Engineer: The target is a DUF4936 family protein from Undibacterium: MNCYIYFKASAGKEAEVLQQERLLQNLMRQAYQQSSGLQRRPTEQDGMHTWMEIYHQVTSDFEQRLELAYAQTGLKQLQSGERHMEYFLDVDLCA

The starting binder is an antibody Fv: VH: QVQLQESGPGLVKPSQTLSLTCSFSGFSLSSDSGAVGWIRQPSGKGLEWLAHIYYFDAEQYNPSLKSRLTISKDTSKNQVSLKITSVTAADTAVYFCARSGKNIFIIDSWGQGTLVTVSS VL: DIQMTQSTSSLSASVGDRVTITCRASQSINNALNWYQQKPGKAVKLLIYWASKLQSGVPSRFSGSGSGTDYTLTISSLQQEDFATYFCQQFSRLPWTFGQGTKLEIK

Predicted structure:
């Protein structure tokens, strides 16, 4: 099970978003051994970047663990609007 | 065997910068070992979290004091330092160094504290 | 910021008594709460983490319970060495905040 989380933030705050996402990644790795990736759309829209956090092989406790780690960061203050969370399964095409 | 020891000036004059050092043993911030931070307690009052620094170099500060605080680490000396600028009588307190280990969100070890008095 | 309130500032008890110390958060903290013991001139000691988990090396007479906004520390049979000040602390979000403390005194 993989989880994809996306949100918008001001394009002018890219450095601050990167700093807080790096903090989040390290907290998740240290506390829960949960690795993550970070991506954004290559261009802004209406002065905003769209960011995506990528978590592979999440567990049933993932949402509670992420909420605690996220709450230690300044990401909420940098985000515009809501964080959207979507789950995907890996699909084997060689069947 | 985790041990933390605070050292500080004892007495500081108003408007000066307060500098504190935490020397620790039994763990290292150069490995994947948690965080070290500072908590203070004015006489007869509650504890106030000030700041902490993680082994991966991130720093976090109490927003009410953030403009006056600087935390830093020296991993080769097993030390963490705190500076508080522009001190007033309100900064008179016992200052504690404290650590989070494998449970990064849990303070599990404290020093004995050092008293700092801000007075003319 | 989340305020932590310990409504009782001082409590008198005798050796052998069962003691309950309470702590209330201004918002739900989802069990992200620790209990600490403080004695004058000594390092503060972690007793309970995550509201109910006993720290290694802490006697089993200490226990924690609660949920949401209301939490308790219980000492089932008070010992001479348990006379101290007890603090709750939330770590649900920054800044981490502490209760004002409950001083447990000998009767």
């Amino acid at each position: 099970m993989n989880c994809y989380i996306y949100f918008k933030a001001s394009a002018g705050k890219e450095a601050e978003v990167l700093q807080q996402e790096r903090l989040l990644q390290n907290l998740m790795r240290q506390a829960y051994q949960q690795s993550s990736g970070l991506q954004r759309r290559p261009t802004e829209q209406d002065g905003m970047h769209t960011w995506m956090e990528i978590y592979h092989q999440v567990t049933s406790d993932f949402e509670q663990r992420l909420e605690l780690a996220y709450a230690q960061t300044g990401l909420k203050q940098l985000q515009s609007g809501e964080r959207h969370m979507e789950y995907f399964l890996d699909v084997d095409l060689c069947a | 065997q985790v041990q933390l020891q605070e050292s500080g000036p004892g007495l500081v004059k108003p408007s000066q910068t307060l500098s504190l050092t935490c020397s620790f043993s039994g763990f290292s911030l150069s490995s994947d070992s948690g965080a070290v931070g500072w908590i203070r307690q004015p006489s007869g009052k509650g504890l106030e979290w000030l700041a902490h620094i993680y082994y991966f170099d991130a720093e976090q500060y109490n927003p009410s004091l953030k403009s006056r605080l600087t935390i830093s680490k020296d991993t080769s000396k097993n030390q963490v330092s705190l500076k508080i600028t522009s001190v007033t009588a309100a900064d008179t307190a016992v200052y504690f160094c404290a650590r989070s280990g494998k449970n990064i969100f849990i303070i599990d070890s404290w020093g004995q504290g050092t008293l700092v008095t801000v007075s003319s | 910021d989340i305020q932590m309130t310990q409504s009782t500032s001082s409590l008198s008890a005798s050796v052998g008594d069962r003691v309950t110390i309470t702590c209330r958060a201004s918002q739900s903290i989802n069990n992200a709460l620790n209990w600490y013991q403080q004695k004058p001139g000594k390092a503060v000691k972690l007793l309970i983490y995550w509201a109910s988990k006993l720290q290694s090396g802490v006697p089993s007479r200490f226990s924690g319970s609660g949920s949401g906004t209301d939490y308790t520390l219980t000492i089932s049979s008070l010992q001479q060495e348990d006379f101290a000040t007890y603090f709750c602390q939330q770590f649900s979000r920054l800044p981490w905040t502490f209760g004002q403390g409950t001083k447990l005194e000998i009767k």

Where do they meet?

Analyst: On a mostly helical surface, where target Leu23, Leu27, Ala31, Tyr32 and Leu68 offer hydrophobic packing and Gln30 and Gln72 offer hydrogen bonds. The heavy chain covers the stretch from target Leu23 to Tyr32, and both chains reach the stretch from Leu68 to Gln72. Numbering is sequential along each chain. All structures and binding effects here, however plausible, are computed rather than measured.

Engineer: Heavy-chain Gly34 in CDR-H1 only grazes target Gln30. If I drop G34P from the panel, do I miss a better binder?

Analyst: Yes, it is predicted to bind better and becomes the baseline. Proline rests against Gln30, and new hydrogen bonds link the heavy-chain Ser31 backbone to target Gln30 and the light-chain Leu94 backbone to that of target Ala71. The ring probably adds packing while steadying the loop.

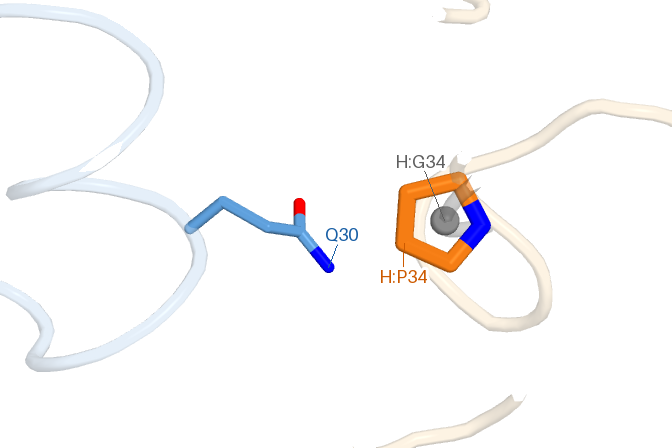
Heavy-chain G34P beside target Gln30, with the old side chain gray, the new one orange and the target blue. Each close-up shows one of several predicted models, with close polar atoms joined by dashes; some don't hold up in repeat predictions, and the text doesn't count them.

Engineer: Heavy-chain Ile104 in CDR-H3 touches target Leu27, Gln30 and Ala31. Does I104P improve complementarity?

Analyst: No, predicted binding is about the same, so isoleucine stays. Proline covers the same residues, suggesting that another nonpolar shape can serve. Elsewhere, hydrogen bonds form to target Arg29 and Gln30, while the one to Ala71 disappears.

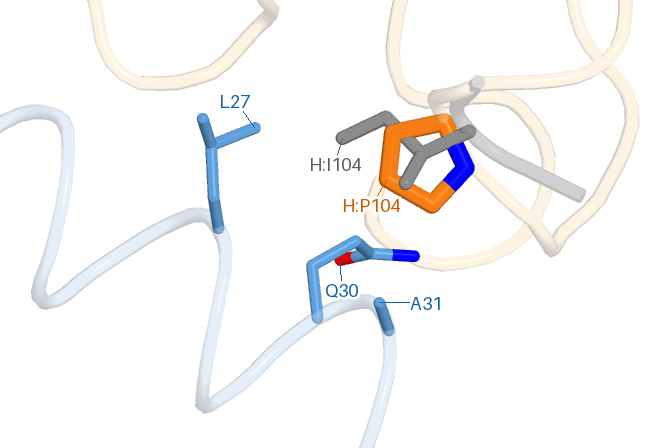
Heavy-chain I104P with target Leu27, Gln30 and Ala31.

Engineer: Heavy-chain Phe56 in CDR-H2 lies against target Leu23 and Asn26. Does F56S gain or lose affinity?

Analyst: It loses a great deal of predicted affinity. The mutant cannot be placed reliably, so its contacts are unknown. Small, polar serine presumably cannot replace the ring's cover over Leu23.

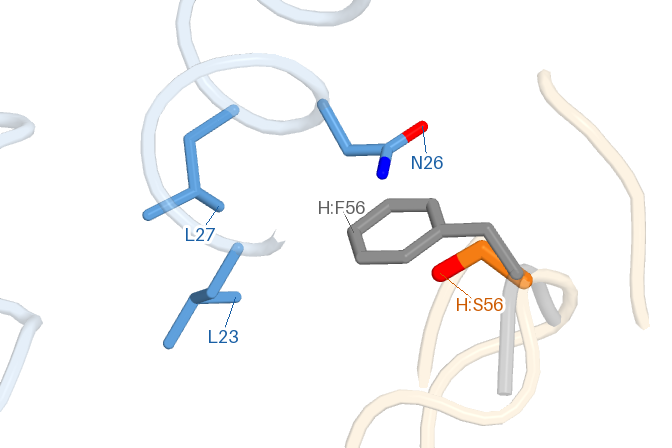
Heavy-chain F56S laid onto the baseline pose, with target Leu23, Asn26 and Leu27.

Engineer: Light-chain Trp50 in CDR-L2 contacts target Leu68. Estimate whether W50I improves, impairs or maintains binding.

Analyst: It likely maintains binding in the model, and tryptophan stays. Isoleucine makes no consistent target contact, so this packing seems dispensable, perhaps because other binder rings also cover Leu68.

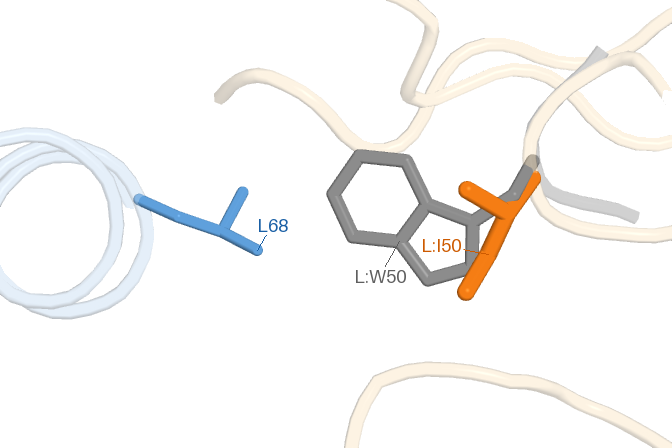
Light-chain W50I with target Leu68.

Engineer: Heavy-chain Tyr55 in CDR-H2 hydrogen-bonds to target Gln30. Would skipping Y55F mean missing a better binder?

Analyst: No, it is expected to bind about the same. Phenylalanine lacks the hydroxyl but leans against Gln30, so packing may make up for the hydrogen bond.

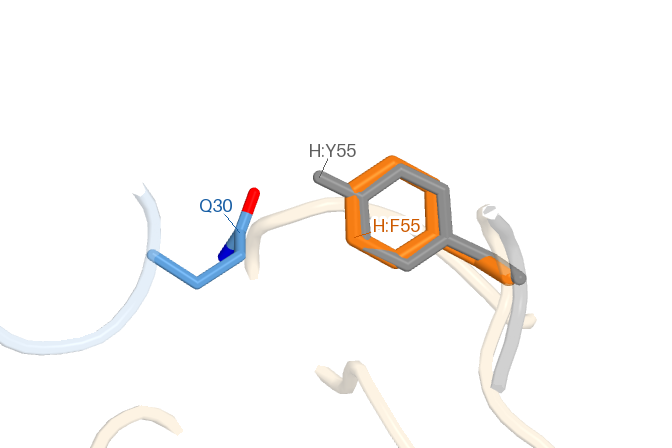
Heavy-chain Y55F with target Gln30.

Engineer: Light-chain Ser92 in CDR-L3 only brushes target Leu68, Ala71 and Gln72 in the baseline. Does S92Q improve the fit?

Analyst: No, computed binding is essentially unchanged. Glutamine hydrogen-bonds to target Gln72 through its backbone, so the longer side chain seems to add little.

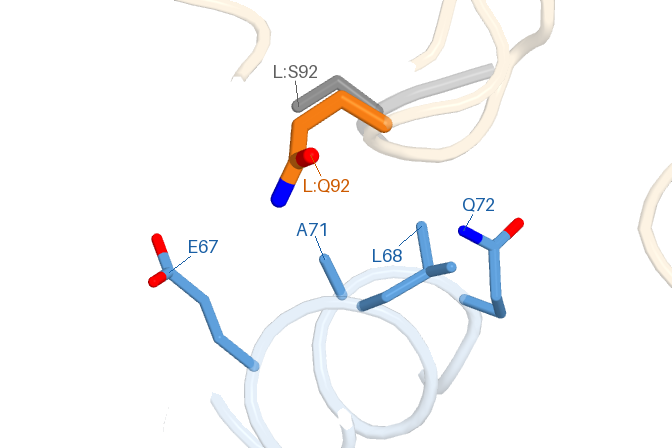
Light-chain S92Q with target Glu67, Leu68, Ala71 and Gln72.

Engineer: Heavy-chain Pro34 now rests against target Gln30. Does P34A gain or lose affinity relative to the baseline?

Analyst: It loses predicted affinity, so proline stays. Alanine has no stable target contact. Heavy-chain Ser31 loses its bond to Gln30, and heavy-chain Ile104 leaves target Leu27 and Ala31, although heavy-chain Ser33 and Lys102 gain bonds to Gln30. With glycine and alanine both behind proline, the ring's packing or backbone restraint probably matters.

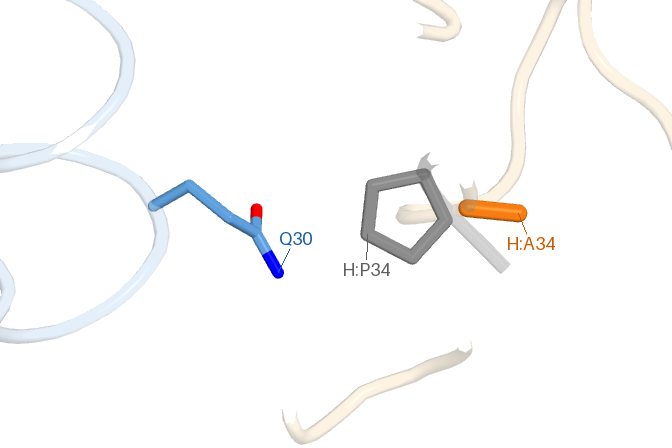
Heavy-chain P34A with target Gln30.

Engineer: Heavy-chain Tyr54 in CDR-H2 sits on target Leu23 and Leu27. What is your estimate for Y54F?

Analyst: It is predicted to maintain binding, leaving the baseline as it is. Phenylalanine touches both leucines, which suggests that the hydroxyl is unnecessary.

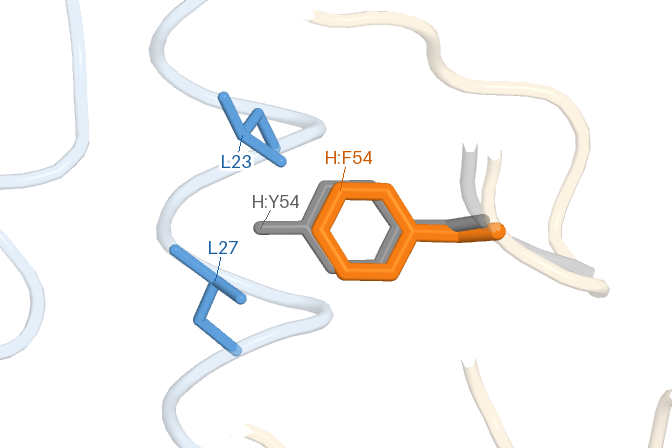
Heavy-chain Y54F with target Leu23 and Leu27.

Engineer: Heavy-chain Phe105 in CDR-H3 nestles among target Leu27, Ala31, Tyr32, Leu68, Ala69 and Gln72. I'm tempted to drop F105S. Would I miss an improvement?

Analyst: No, drop it; predicted binding declines sharply, and no dependable pose emerges. Phenylalanine bridges both helical stretches, and serine would probably leave that largely hydrophobic space unfilled.

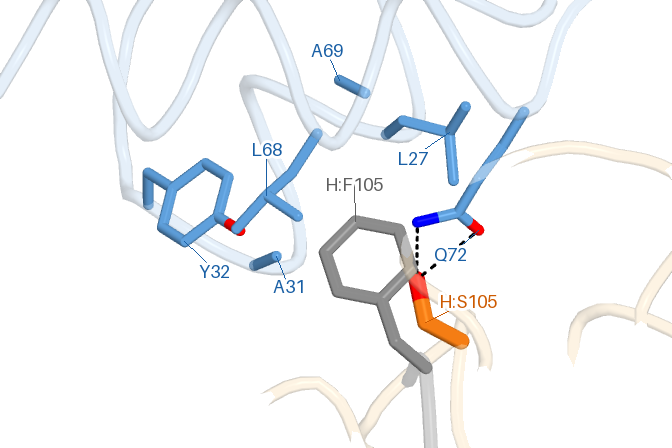
Heavy-chain F105S with target Leu27, Ala31, Tyr32, Leu68, Ala69 and Gln72.

Engineer: Light-chain Arg93 in CDR-L3 touches target Ala71. Does R93K improve complementarity?

Analyst: No, modelled binding stays about level. Lysine keeps the Ala71 contact and, being similarly long and positively charged, plausibly does the same job.

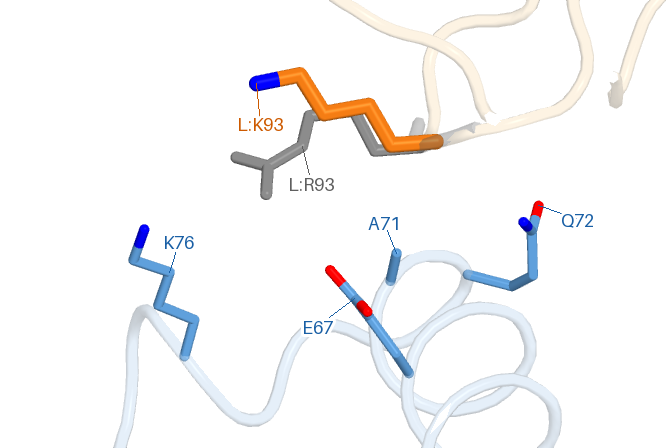
Light-chain R93K with target Glu67, Ala71, Gln72 and Lys76.

Engineer: Light-chain Phe91 in CDR-L3 contacts target Leu68, and its backbone hydrogen-bonds to target Gln72. Does F91Y gain or lose affinity?

Analyst: Neither, by prediction. Tyrosine keeps the backbone bond but gives up the packing. As with W50I, losing one light-chain contact with Leu68 appears tolerable.

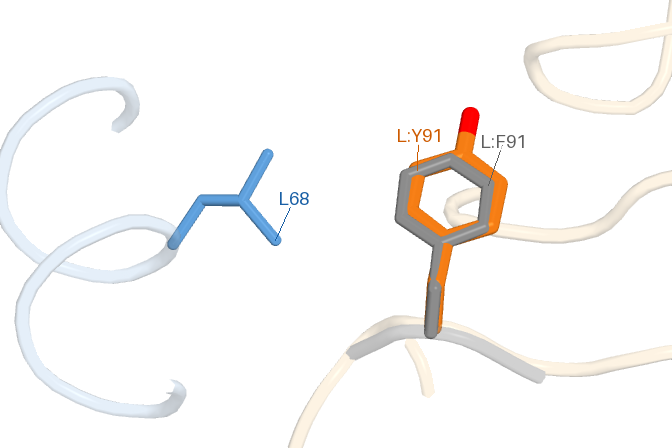
Light-chain F91Y with target Leu68.

Engineer: Return to light-chain Ser92, which skims target Leu68, Ala71 and Gln72. Estimate the effect of S92V.

Analyst: It likely maintains predicted binding, so serine stays. Valine makes the same backbone bond to Gln72 as glutamine does. Such different residues faring alike suggests that the side chain matters little here.

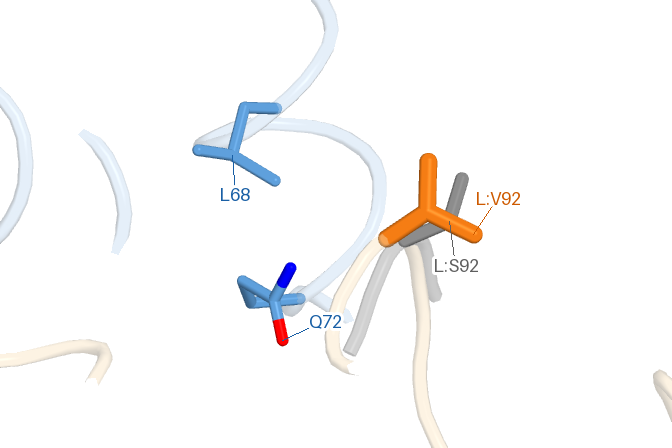
Light-chain S92V with target Leu68 and Gln72.

Engineer: Heavy-chain Gln60 in CDR-H2 touches target Leu23 and hydrogen-bonds to the backbone of target Gln72. Would dropping Q60Y cost me a better binder?

Analyst: No, predicted binding declines. Tyrosine finds no lasting target contact, and the backbone bond between light-chain Leu94 and target Ala71 is lost too. A bulky ring probably cannot reproduce the reach and bonding geometry of the flexible amide.

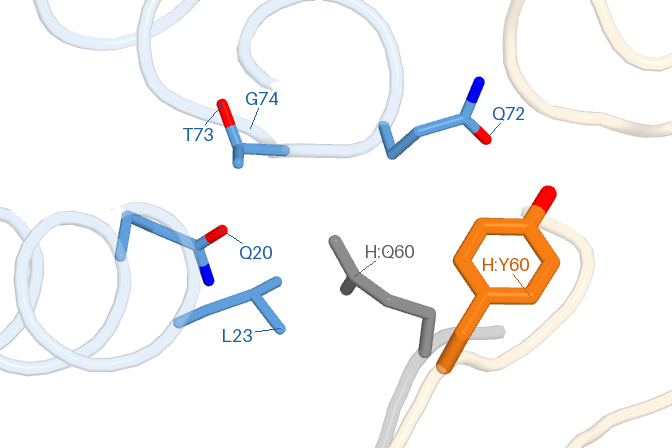
Heavy-chain Q60Y with target Gln20, Leu23, Gln72, Thr73 and Gly74.

Engineer: Light-chain Leu94 in CDR-L3 has that backbone bond to target Ala71 and lies against target Gln72. Does L94I improve complementarity?

Analyst: Yes, predicted binding improves, and this mutant becomes the baseline, with heavy-chain G34P retained. Isoleucine makes the same contacts, so they do not explain the gain. Branching nearer the backbone might steady the loop, but that is conjecture.

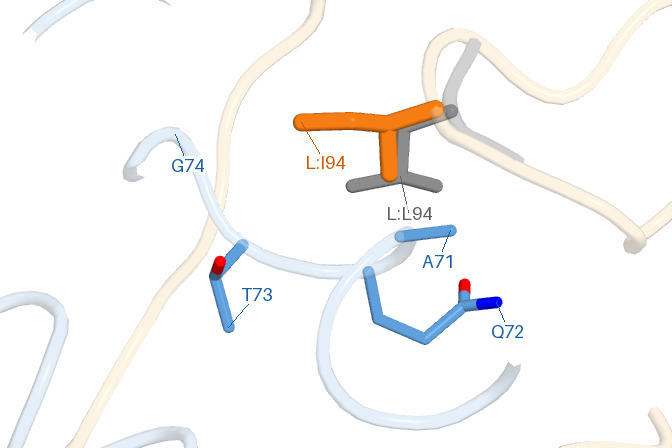
Light-chain L94I with target Ala71, Gln72, Thr73 and Gly74.

Engineer: In this baseline, heavy-chain Ile104 contacts target Leu27 and Gln30. Does I104S gain or lose affinity?

Analyst: It loses heavily in predicted affinity. Serine touches target Ala31 instead, and a hydrogen bond from heavy-chain Gln60 to target Gln20 disappears. Since proline is tolerated on the earlier baseline, the likely need is nonpolar bulk against Leu27 and Gln30.

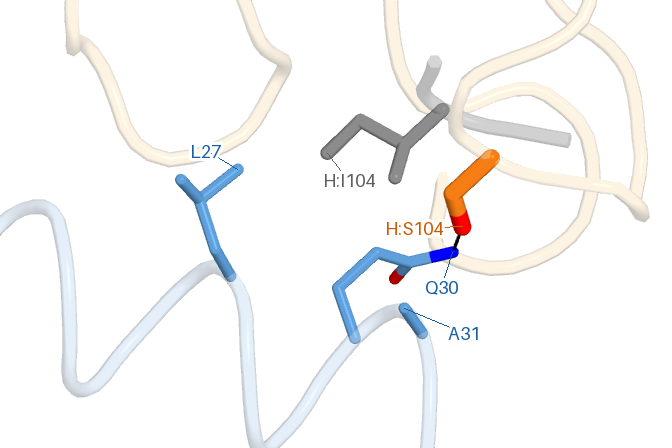
Heavy-chain I104S with target Leu27, Gln30 and Ala31.

Engineer: Heavy-chain Tyr54 still covers target Leu23 and Leu27. Estimate whether Y54L improves, impairs or maintains binding.

Analyst: It is predicted to impair binding severely, and the mutant's placement is too uncertain to assign contacts. Phenylalanine serves here while leucine does not, so the site seems to need a broad aromatic face beyond simple hydrophobicity.

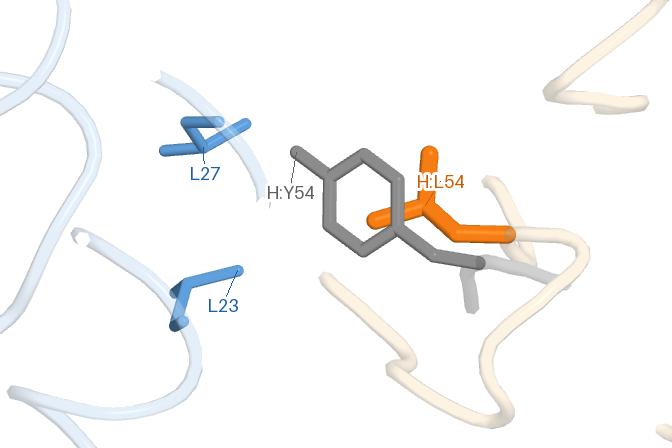
Heavy-chain Y54L with target Leu23 and Leu27.

Engineer: Which design comes out best overall?

Analyst: The one with heavy-chain G34P/light-chain L94I. It is predicted to bind far better than the start, with a confidently modelled interface. Its sequence is: VH: QVQLQESGPGLVKPSQTLSLTCSFSGFSLSSDSPAVGWIRQPSGKGLEWLAHIYYFDAEQYNPSLKSRLTISKDTSKNQVSLKITSVTAADTAVYFCARSGKNIFIIDSWGQGTLVTVSS VL: DIQMTQSTSSLSASVGDRVTITCRASQSINNALNWYQQKPGKAVKLLIYWASKLQSGVPSRFSGSGSGTDYTLTISSLQQEDFATYFCQQFSRIPWTFGQGTKLEIK

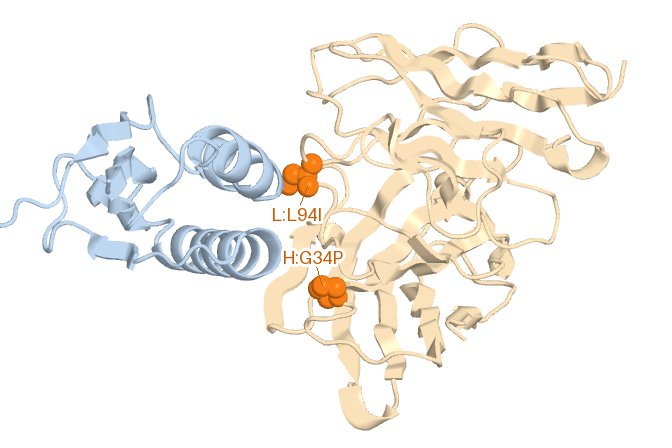
The whole final complex, with the target pale blue, the binder pale orange and the side chains of heavy-chain G34P/light-chain L94I as orange spheres.

Engineer: What does this target want from a binder?

Analyst: The predictions favor a hydrophobic heavy-chain core: an aromatic ring at 54 over target Leu23 and Leu27, phenylalanine at 56 against Leu23 and Asn26, isoleucine or proline at 104, and phenylalanine at 105 between the helical stretches. Around it, they favor heavy-chain Pro34 against target Gln30, heavy-chain Gln60 bonding to target Gln20 and Gln72, and light-chain Ile94 beside target Ala71 and Gln72.

Heavy-chain position 55 and light-chain positions 50, 91, 92 and 93 tolerate the single mutations tried, perhaps partly because CDR-L3 makes much of its contact through the backbone. On the heavy chain, the predictions argue against serine at 56, 104 or 105, leucine at 54, tyrosine at 60, and glycine or alanine at 34.